Fitting a nanobody to a glutaminase

A surface that mixes charged and greasy side chains poses an awkward problem: a binder must cover the hydrophobic parts without burying a charge that has no partner. This site, on a glutaminase from Microbacteriaceae, is such a surface. All the structures and binding changes here are computed predictions, not laboratory observations.

Target: MDETPSEQVRRLVARSIEALEAQNVHDEALGVMREPRGFSVFKTAPMIVPAGRAWRLGVLLVDRSGGVYETGDVTRAIEPLRAVTNRSAEAEARRDDRRAAARGKFPEGEVVNHRYAPLALDDESLAAGSGPLEVRDGAVVVHWDRSSPGRGVSTLDRYLADRVSVLTLD

Starting nanobody: QVQLVESGGGLVQAGGSLRLSCAASGFTIRLAYVYWYRQAPGKEREWVAAISPAGSITEYADSVKGRFTISRDNAKNTVYLQMNSLKPEDTAVYYCYVDDYDDYWGQGTQVTVSA

Here is the predicted structure of the unmutated complex.
Amino acid sequence: MDETPSEQVRRLVARSIEALEAQNVHDEALGVMREPRGFSVFKTAPMIVPAGRAWRLGVLLVDRSGGVYETGDVTRAIEPLRAVTNRSAEAEARRDDRRAAARGKFPEGEVVNHRYAPLALDDESLAAGSGPLEVRDGAVVVHWDRSSPGRGVSTLDRYLADRVSVLTLD
Amino acid sequence: QVQLVESGGGLVQAGGSLRLSCAASGFTIRLAYVYWYRQAPGKEREWVAAISPAGSITEYADSVKGRFTISRDNAKNTVYLQMNSLKPEDTAVYYCYVDDYDDYWGQGTQVTVSA
Repeated sequence: MDETPSEQVRRLVARSIEALEAQNVHDEALGVMREPRGFSVFKTAPMIVPAGRAWRLGVLLVDRSGGVYETGDVTRAIEPLRAVTNRSAEAEARRDDRRAAARGKFPEGEVVNHRYAPLALDDESLAAGSGPLEVRDGAVVVHWDRSSPGRGVSTLDRYLADRVSVLTLD
Repeated sequence: QVQLVESGGGLVQAGGSLRLSCAASGFTIRLAYVYWYRQAPGKEREWVAAISPAGSITEYADSVKGRFTISRDNAKNTVYLQMNSLKPEDTAVYYCYVDDYDDYWGQGTQVTVSA
């Protein structure tokens, strides 16, 4: 009954992991961008290198050991098509990420998460706010609306249940 | 080919109702939050409503709370916006938006509410 916020997160995450494992739900790659090295024409190209695996649950990533991350960017380890023209700066950035992932040692077509951030899940950190997580009235809540900060809040319980249900549906 | 198509718009008298649909083809919306936005002439596009993948979490802009209901039918790969008690200020082009790792916008459907 008087569960701490950290205990609440651990319990809900563990339940989610159990459900995802029971249904053999596919996880995704975690990767870290390796910064270019050298100078001028001798710089190495950016590359995303493998750093583990996690299920992507919207704004949260959850690994099999109970680690929780704020989702960053998602790409695929496959060379972008050359026929695309007239791209925005945002579209070019996504193509650059795809090239960086393709240079990594991932299976071709692998979904790769990068620029994600580990979340501190101790009681003090949750009370102060940990990425999209915070405490309201004794419950951990999630800020799920990435497109407009300050709206879209749900309890972690409802958030995870919603995301897990669609991944385990069938 | 990936596509979002809005439908159900039209001309309606104040106090009336319309139901908008947003049908996705070429990809599934089951794993994504889906949003409705609107844009009135001369104004910036504004958020109207959002729905979670399973449909268990919904949110609304203050201007539409109690009058609009967002819902989804994942089997039909479609999201709906039921608009009741329509007002002239609801006149706008309504767009659906899917937040997948590639952003998808529909082309919009016009809603016109006459006094």

Numbering is sequential along each chain, with no antibody scheme. The target's Arg158, Tyr159, Asp162, Arg163 and Val166 lie along a helix, with Trp144 on a nearby loop. Each variant is compared with the parent sequence, meaning the best design so far. Swapped residues always belong to the nanobody.

1. What happens to binding when Leu31 goes to Gly? This CDR1 leucine packs against the target's Val166 and Leu167, and its backbone hydrogen-bonds to Arg163. Result: predicted binding falls sharply. No reliable bound structure emerges. Glycine removes the side chain and frees the backbone, either of which could unsettle the loop.

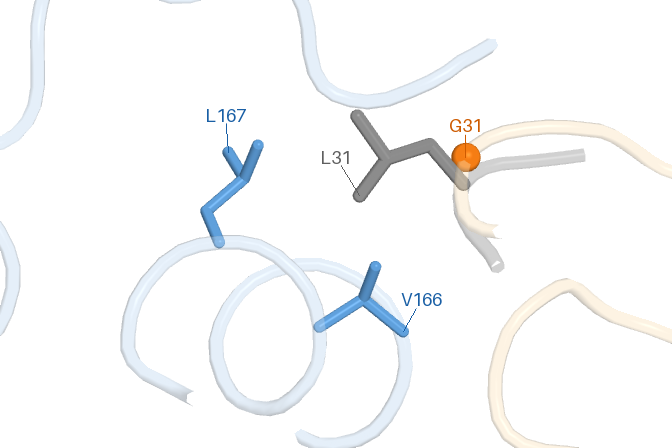
Leu31 to Gly near Val166 and Leu167, with the old side chain gray, the new residue orange and target residues blue. The close-ups each come from a single predicted structure, whose polar contacts are dashed; only those that persist from model to model count as bonds in the text.

2. If you try Pro53 to Trp, what would you anticipate? The proline, in CDR2, rests on the target's Arg163 and Val166. Result: a large predicted improvement, and a new parent sequence. Tryptophan keeps both contacts, reaches Gly58, Tyr159 and Asp162, and makes a backbone hydrogen bond to Asp162. Its broad ring probably covers surface that proline leaves open, outweighing the packing that Leu31 now loses.

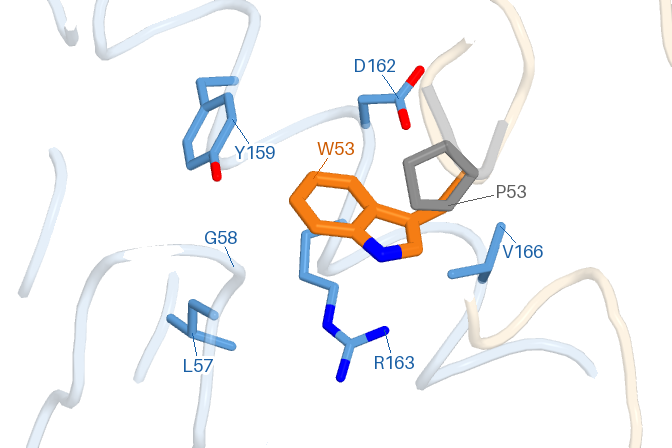
Pro53 to Trp among the target's Gly58, Tyr159, Asp162, Arg163 and Val166.

3. Is Tyr33 to Leu with Ile57 to Glu harmful or helpful? Tyr33 lies against the target's Trp144, while Ile57 touches Trp144, Ser154, Arg158 and Tyr159. Result: very harmful, the model predicts, with no convincing complex. Losing an aromatic ring or placing a charge against the target's rings could each be responsible.

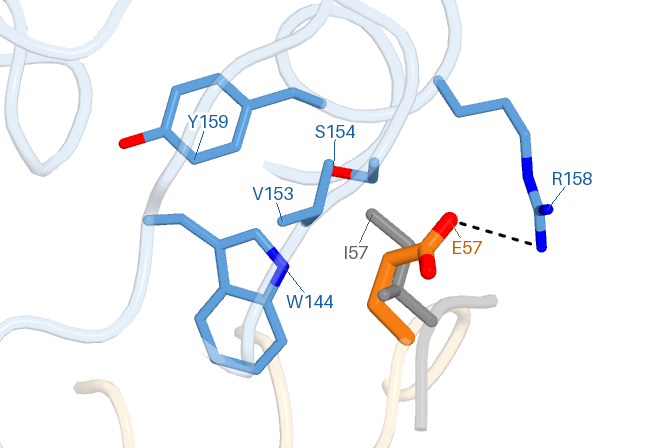
Ile57 to Glu beside the target's Trp144, Ser154, Arg158 and Tyr159.

4. Does Leu31 to Asn with Trp53 to Pro gain or lose affinity? Leu31 now offers only its backbone bond to the target's Arg163, while Trp53 spans Gly58 and the helix. Result: a heavy predicted loss, leaving the binder's placement uncertain. Undoing the gain from tryptophan is a plausible cause, though asparagine may contribute.

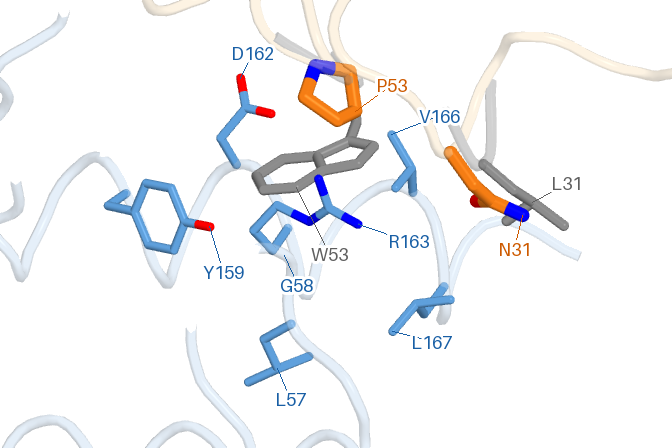
Trp53 to Pro and Leu31 to Asn near the target's Tyr159, Asp162, Arg163 and Val166.

5. What does Trp53 to Arg do to binding? The ring being replaced touches the target's Gly58, Tyr159, Asp162, Arg163 and Val166. Result: binding likely drops steeply. The model cannot settle on a complex. Arginine might seem a match for Asp162, but it lacks the broad ring and would bring positive charge close to Arg163.

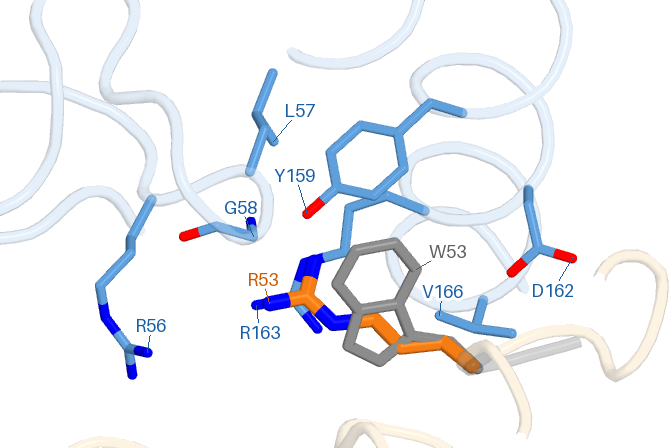
Trp53 to Arg, overlaid on the parent's pose, near the target's Tyr159, Asp162 and Arg163.

6. What would you expect from Ala54 to Leu with Asp100 to Glu? Ala54 sits against the target's Asp162 and hydrogen-bonds to it through the backbone. Asp100, in CDR3, forms a salt bridge with the target's Arg56. Result: a severe predicted decline, with no dependable docking. Both swaps lengthen a side chain, so crowding at 54 and a misaligned salt bridge are both candidates.

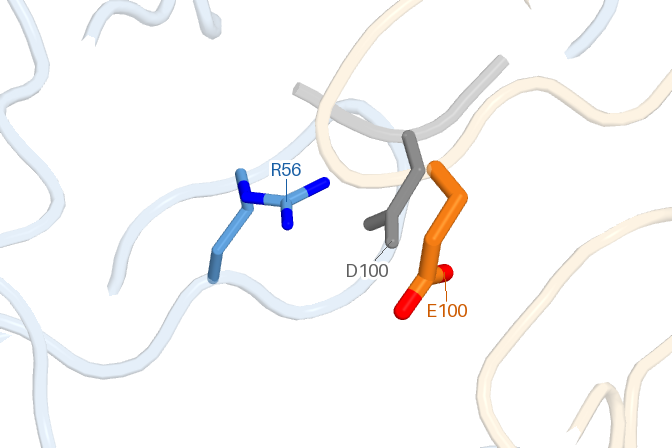
Asp100 to Glu, overlaid on the parent's pose, beside the target's Arg56.

7. Does Ser52 to His help or hurt? The serine hydrogen-bonds to the target's Asp162. Result: it is predicted to hurt badly, and no clear binding arrangement remains. Histidine can donate a hydrogen bond too, but its ring is probably too bulky to do so from the same spot.

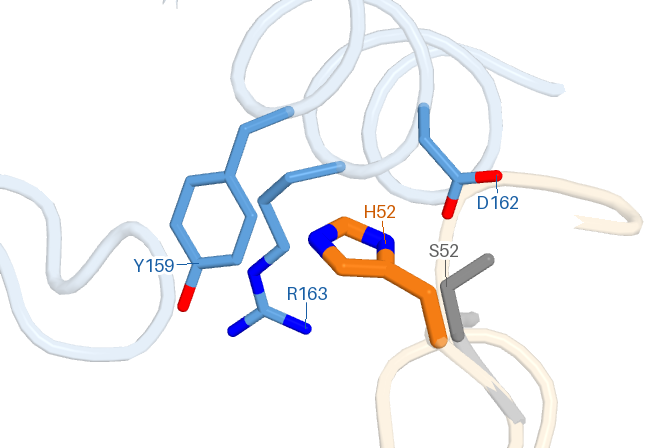
Ser52 to His, overlaid on the parent's pose, near the target's Tyr159, Asp162 and Arg163.

8. Is affinity gained or lost with Ser56 to Thr, Thr58 to Lys and Asp103 to Gln? Ser56 bonds to the target's Asp162 through both backbone and side chain, and the other two make no lasting contact. Result: a predicted gain, and all three swaps enter the parent sequence. Threonine keeps both bonds, Lys58 and Gln103 make no steady contact, and Tyr101 stops packing on the target's Arg76. These contacts do not explain the gain or single out a swap.

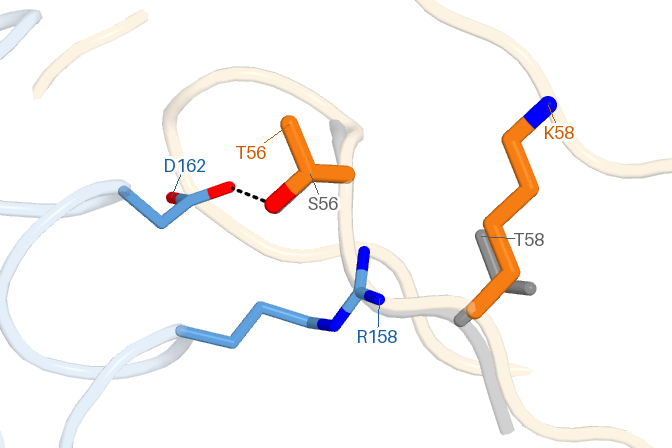
Ser56 to Thr and Thr58 to Lys, with the target's Arg158 and Asp162.

9. How does binding respond to Gly55 to Asn, Glu59 to Arg and Gln103 to Asp? Gly55 grazes the target's Asp162, Glu59 leans on Trp144, and Gln103 has no stable partner. Result: it likely goes far down, with no trustworthy complex. The CDR2 turn may need glycine's flexibility, or arginine may be unwelcome on an arginine-rich surface, but the effects cannot be separated.

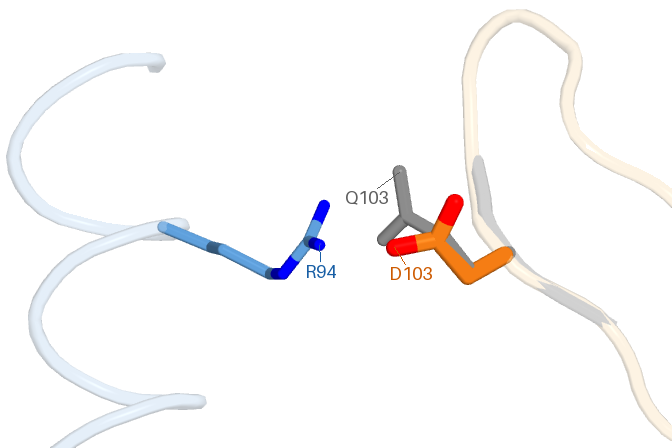
Gln103 to Asp, overlaid on the parent's pose, with the target's Arg94.

10. What would you anticipate from Ala54 to Leu alone? The alanine still nestles against the target's Asp162 and bonds to it through the backbone. Result: a large predicted decline, again without a credible complex. Leucine probably has no room against the helix. This swap could account for variant 6 by itself, so the effect of Glu100 remains unknown.

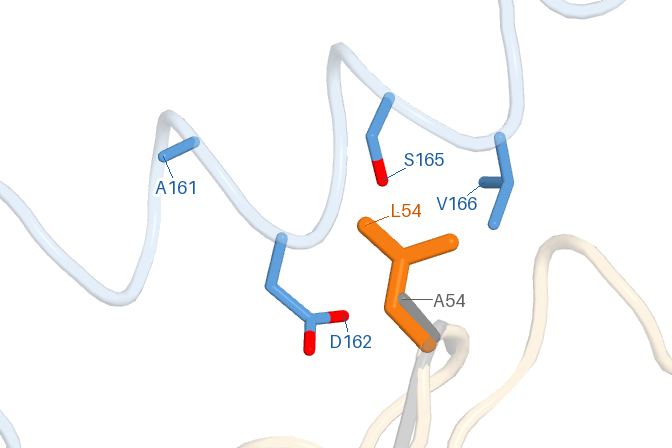
Ala54 to Leu, overlaid on the parent's pose, near the target's Ala161, Asp162, Ser165 and Val166.

11. Is Trp53 to Gln helpful or harmful? Tryptophan covers the target's Gly58 and the helix face from Tyr159 to Val166. Result: strongly harmful in the model, which finds no secure placement. Glutamine is uncharged, so repulsion cannot be the whole story at this position. A broad, mostly nonpolar surface seems to be what counts.

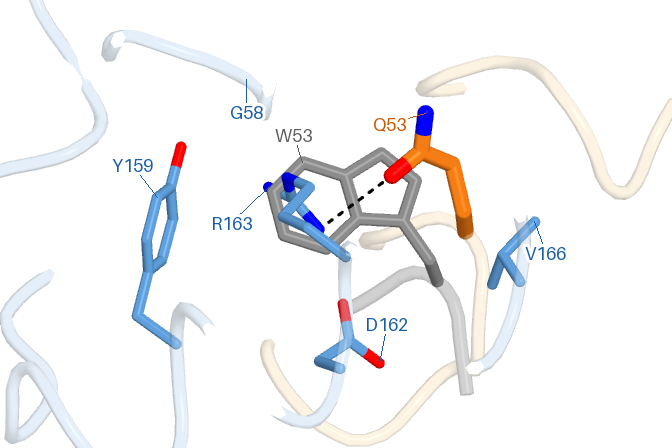
Trp53 to Gln among the target's Gly58, Tyr159, Asp162, Arg163 and Val166.

12. Does Gly55 to Asp with Tyr101 to Phe raise or lower affinity? Gly55 only brushes the target's Asp162. Tyr101 packs against the target's Glu28, Arg56, Val74 and Val111, and hydrogen-bonds to Glu28. Result: predicted affinity is far lower, and the bound structure is uncertain. Aspartate could repel Asp162, while phenylalanine lacks the hydroxyl that likely engages Glu28. Either might suffice.

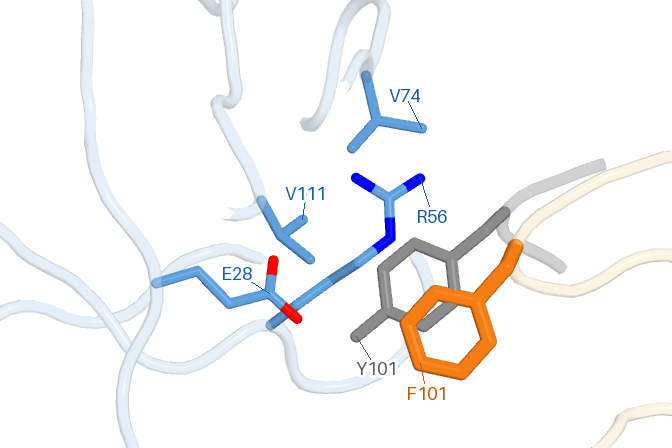
Tyr101 to Phe, overlaid on the parent's pose, among the target's Glu28, Arg56, Val74 and Val111.

13. What happens with Arg30 to Met and Tyr33 to Trp? Arg30 lies against the target's Val166 and Leu169 and bonds to the Val166 backbone, while Tyr33 touches Trp144. Result: binding likely goes up, and the pair joins the parent sequence. Met30 keeps only the Leu169 contact, while Trp33 reaches both Trp144 and Tyr159. Better hydrophobic packing may repay the lost hydrogen bond, though neither swap is tested alone.

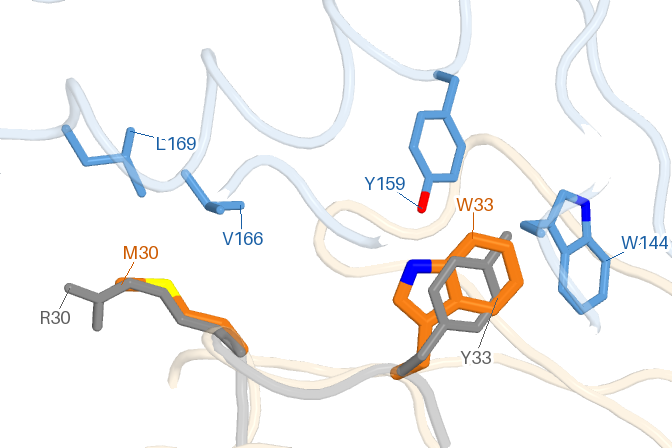
Arg30 to Met and Tyr33 to Trp, with the target's Trp144, Tyr159, Val166 and Leu169.

14. What would you expect from Leu31 to His? By now the leucine only skims the target's Arg163. Result: essentially no predicted change, so the parent sequence stays. Histidine adds a hydrogen bond to Arg163, perhaps merely replacing bonds to water. Leucine itself is evidently dispensable here, which suggests that glycine's trouble involved loop flexibility or the earlier parent's packing.

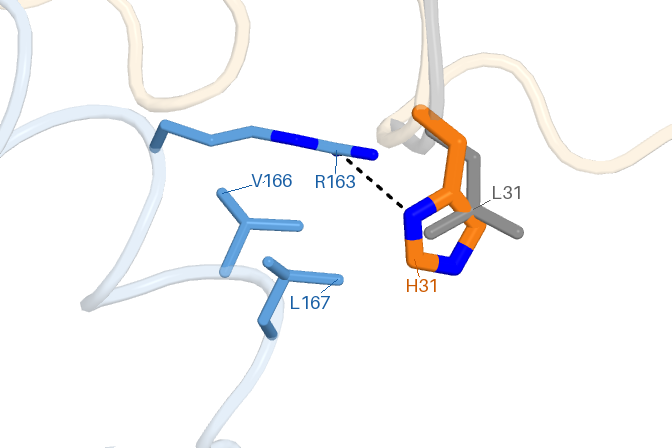
Leu31 to His near the target's Arg163, Val166 and Leu167.

15. Does Tyr35 to Glu harm or help the complex? The tyrosine makes only glancing contact with the target's Trp144. Result: it is predicted to do harm. Glutamate touches Trp144 just as lightly, so the contacts offer no explanation. The ring may support neighboring nanobody residues.

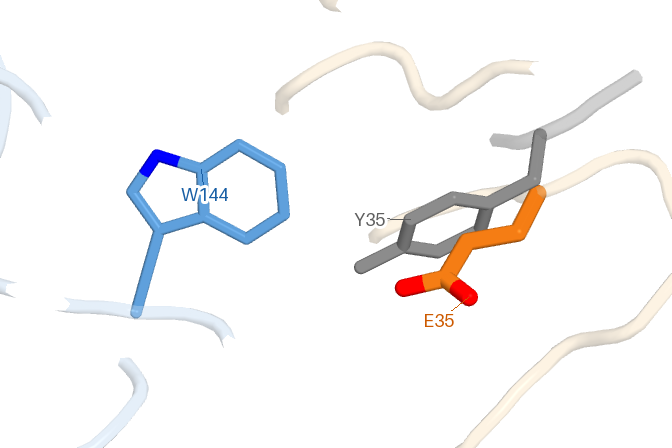
Tyr35 to Glu beside the target's Trp144.

16. Is affinity likely to rise or fall with Met30 to Ile and Trp53 to Arg? Met30 rests on the target's Leu169, and Trp53 covers Gly58 and the helix. Result: a large predicted fall. The binder shifts, Ile30 loses steady contact, and Arg53 bonds to the Val166 backbone and, through its own backbone, to Asp170. Three other contacts with the target disappear: Trp33 with Tyr159, Trp47 with Arg151, and Ser52 with Asp162. Given variant 5, arginine is the likelier cause.

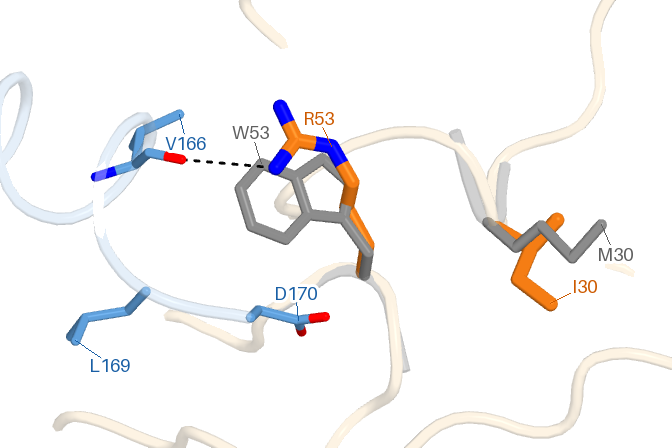
Trp53 to Arg and Met30 to Ile near the target's Val166, Leu169 and Asp170, with the parent overlaid on the new pose.

The best design overall is variant 13, which carries Met30, Trp33, Trp53, Thr56, Lys58 and Gln103. It is predicted to bind far better than the starting nanobody, with a confidently modelled interface.

Final nanobody: QVQLVESGGGLVQAGGSLRLSCAASGFTIMLAWVYWYRQAPGKEREWVAAISWAGTIKEYADSVKGRFTISRDNAKNTVYLQMNSLKPEDTAVYYCYVDDYDQYWGQGTQVTVSA

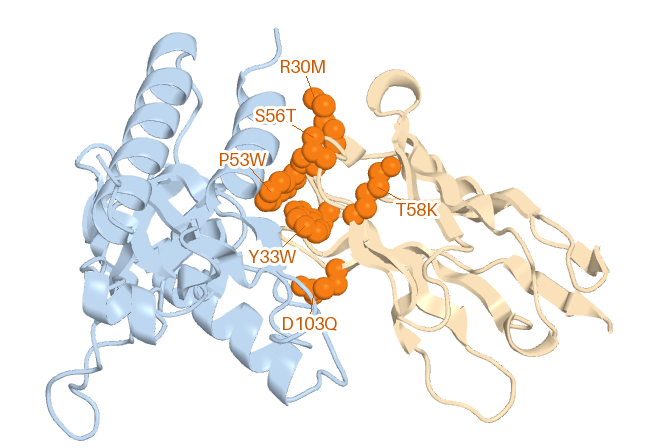
The final complex, with the target pale blue, the nanobody pale orange and side chains changed from the start as orange spheres.

So what does this target want? The predictions favor, most clearly, a large aromatic at nanobody position 53, lying across the target's Gly58, Tyr159, Arg163 and Val166. They also favor small residues around the target's Asp162: Ser52 and Thr56 offer hydroxyls, while Ala54, Gly55 and Thr56 bond through the backbone.

Support from combined swaps is less certain. It points to an aromatic at 33 against the target's Trp144 and Tyr159, and hydrophobic side chains at 57 and 30, beside Tyr159 and Leu169 respectively. In CDR3, the modelled interface pairs Asp100 with the target's Arg56 and Tyr101 with Glu28.

The predictions argue against arginine or glutamine at 53, bulk at 52 or 54, glycine at 31 and glutamate at 35. Replacing Gly55 looks risky too, although it is only ever changed alongside other residues.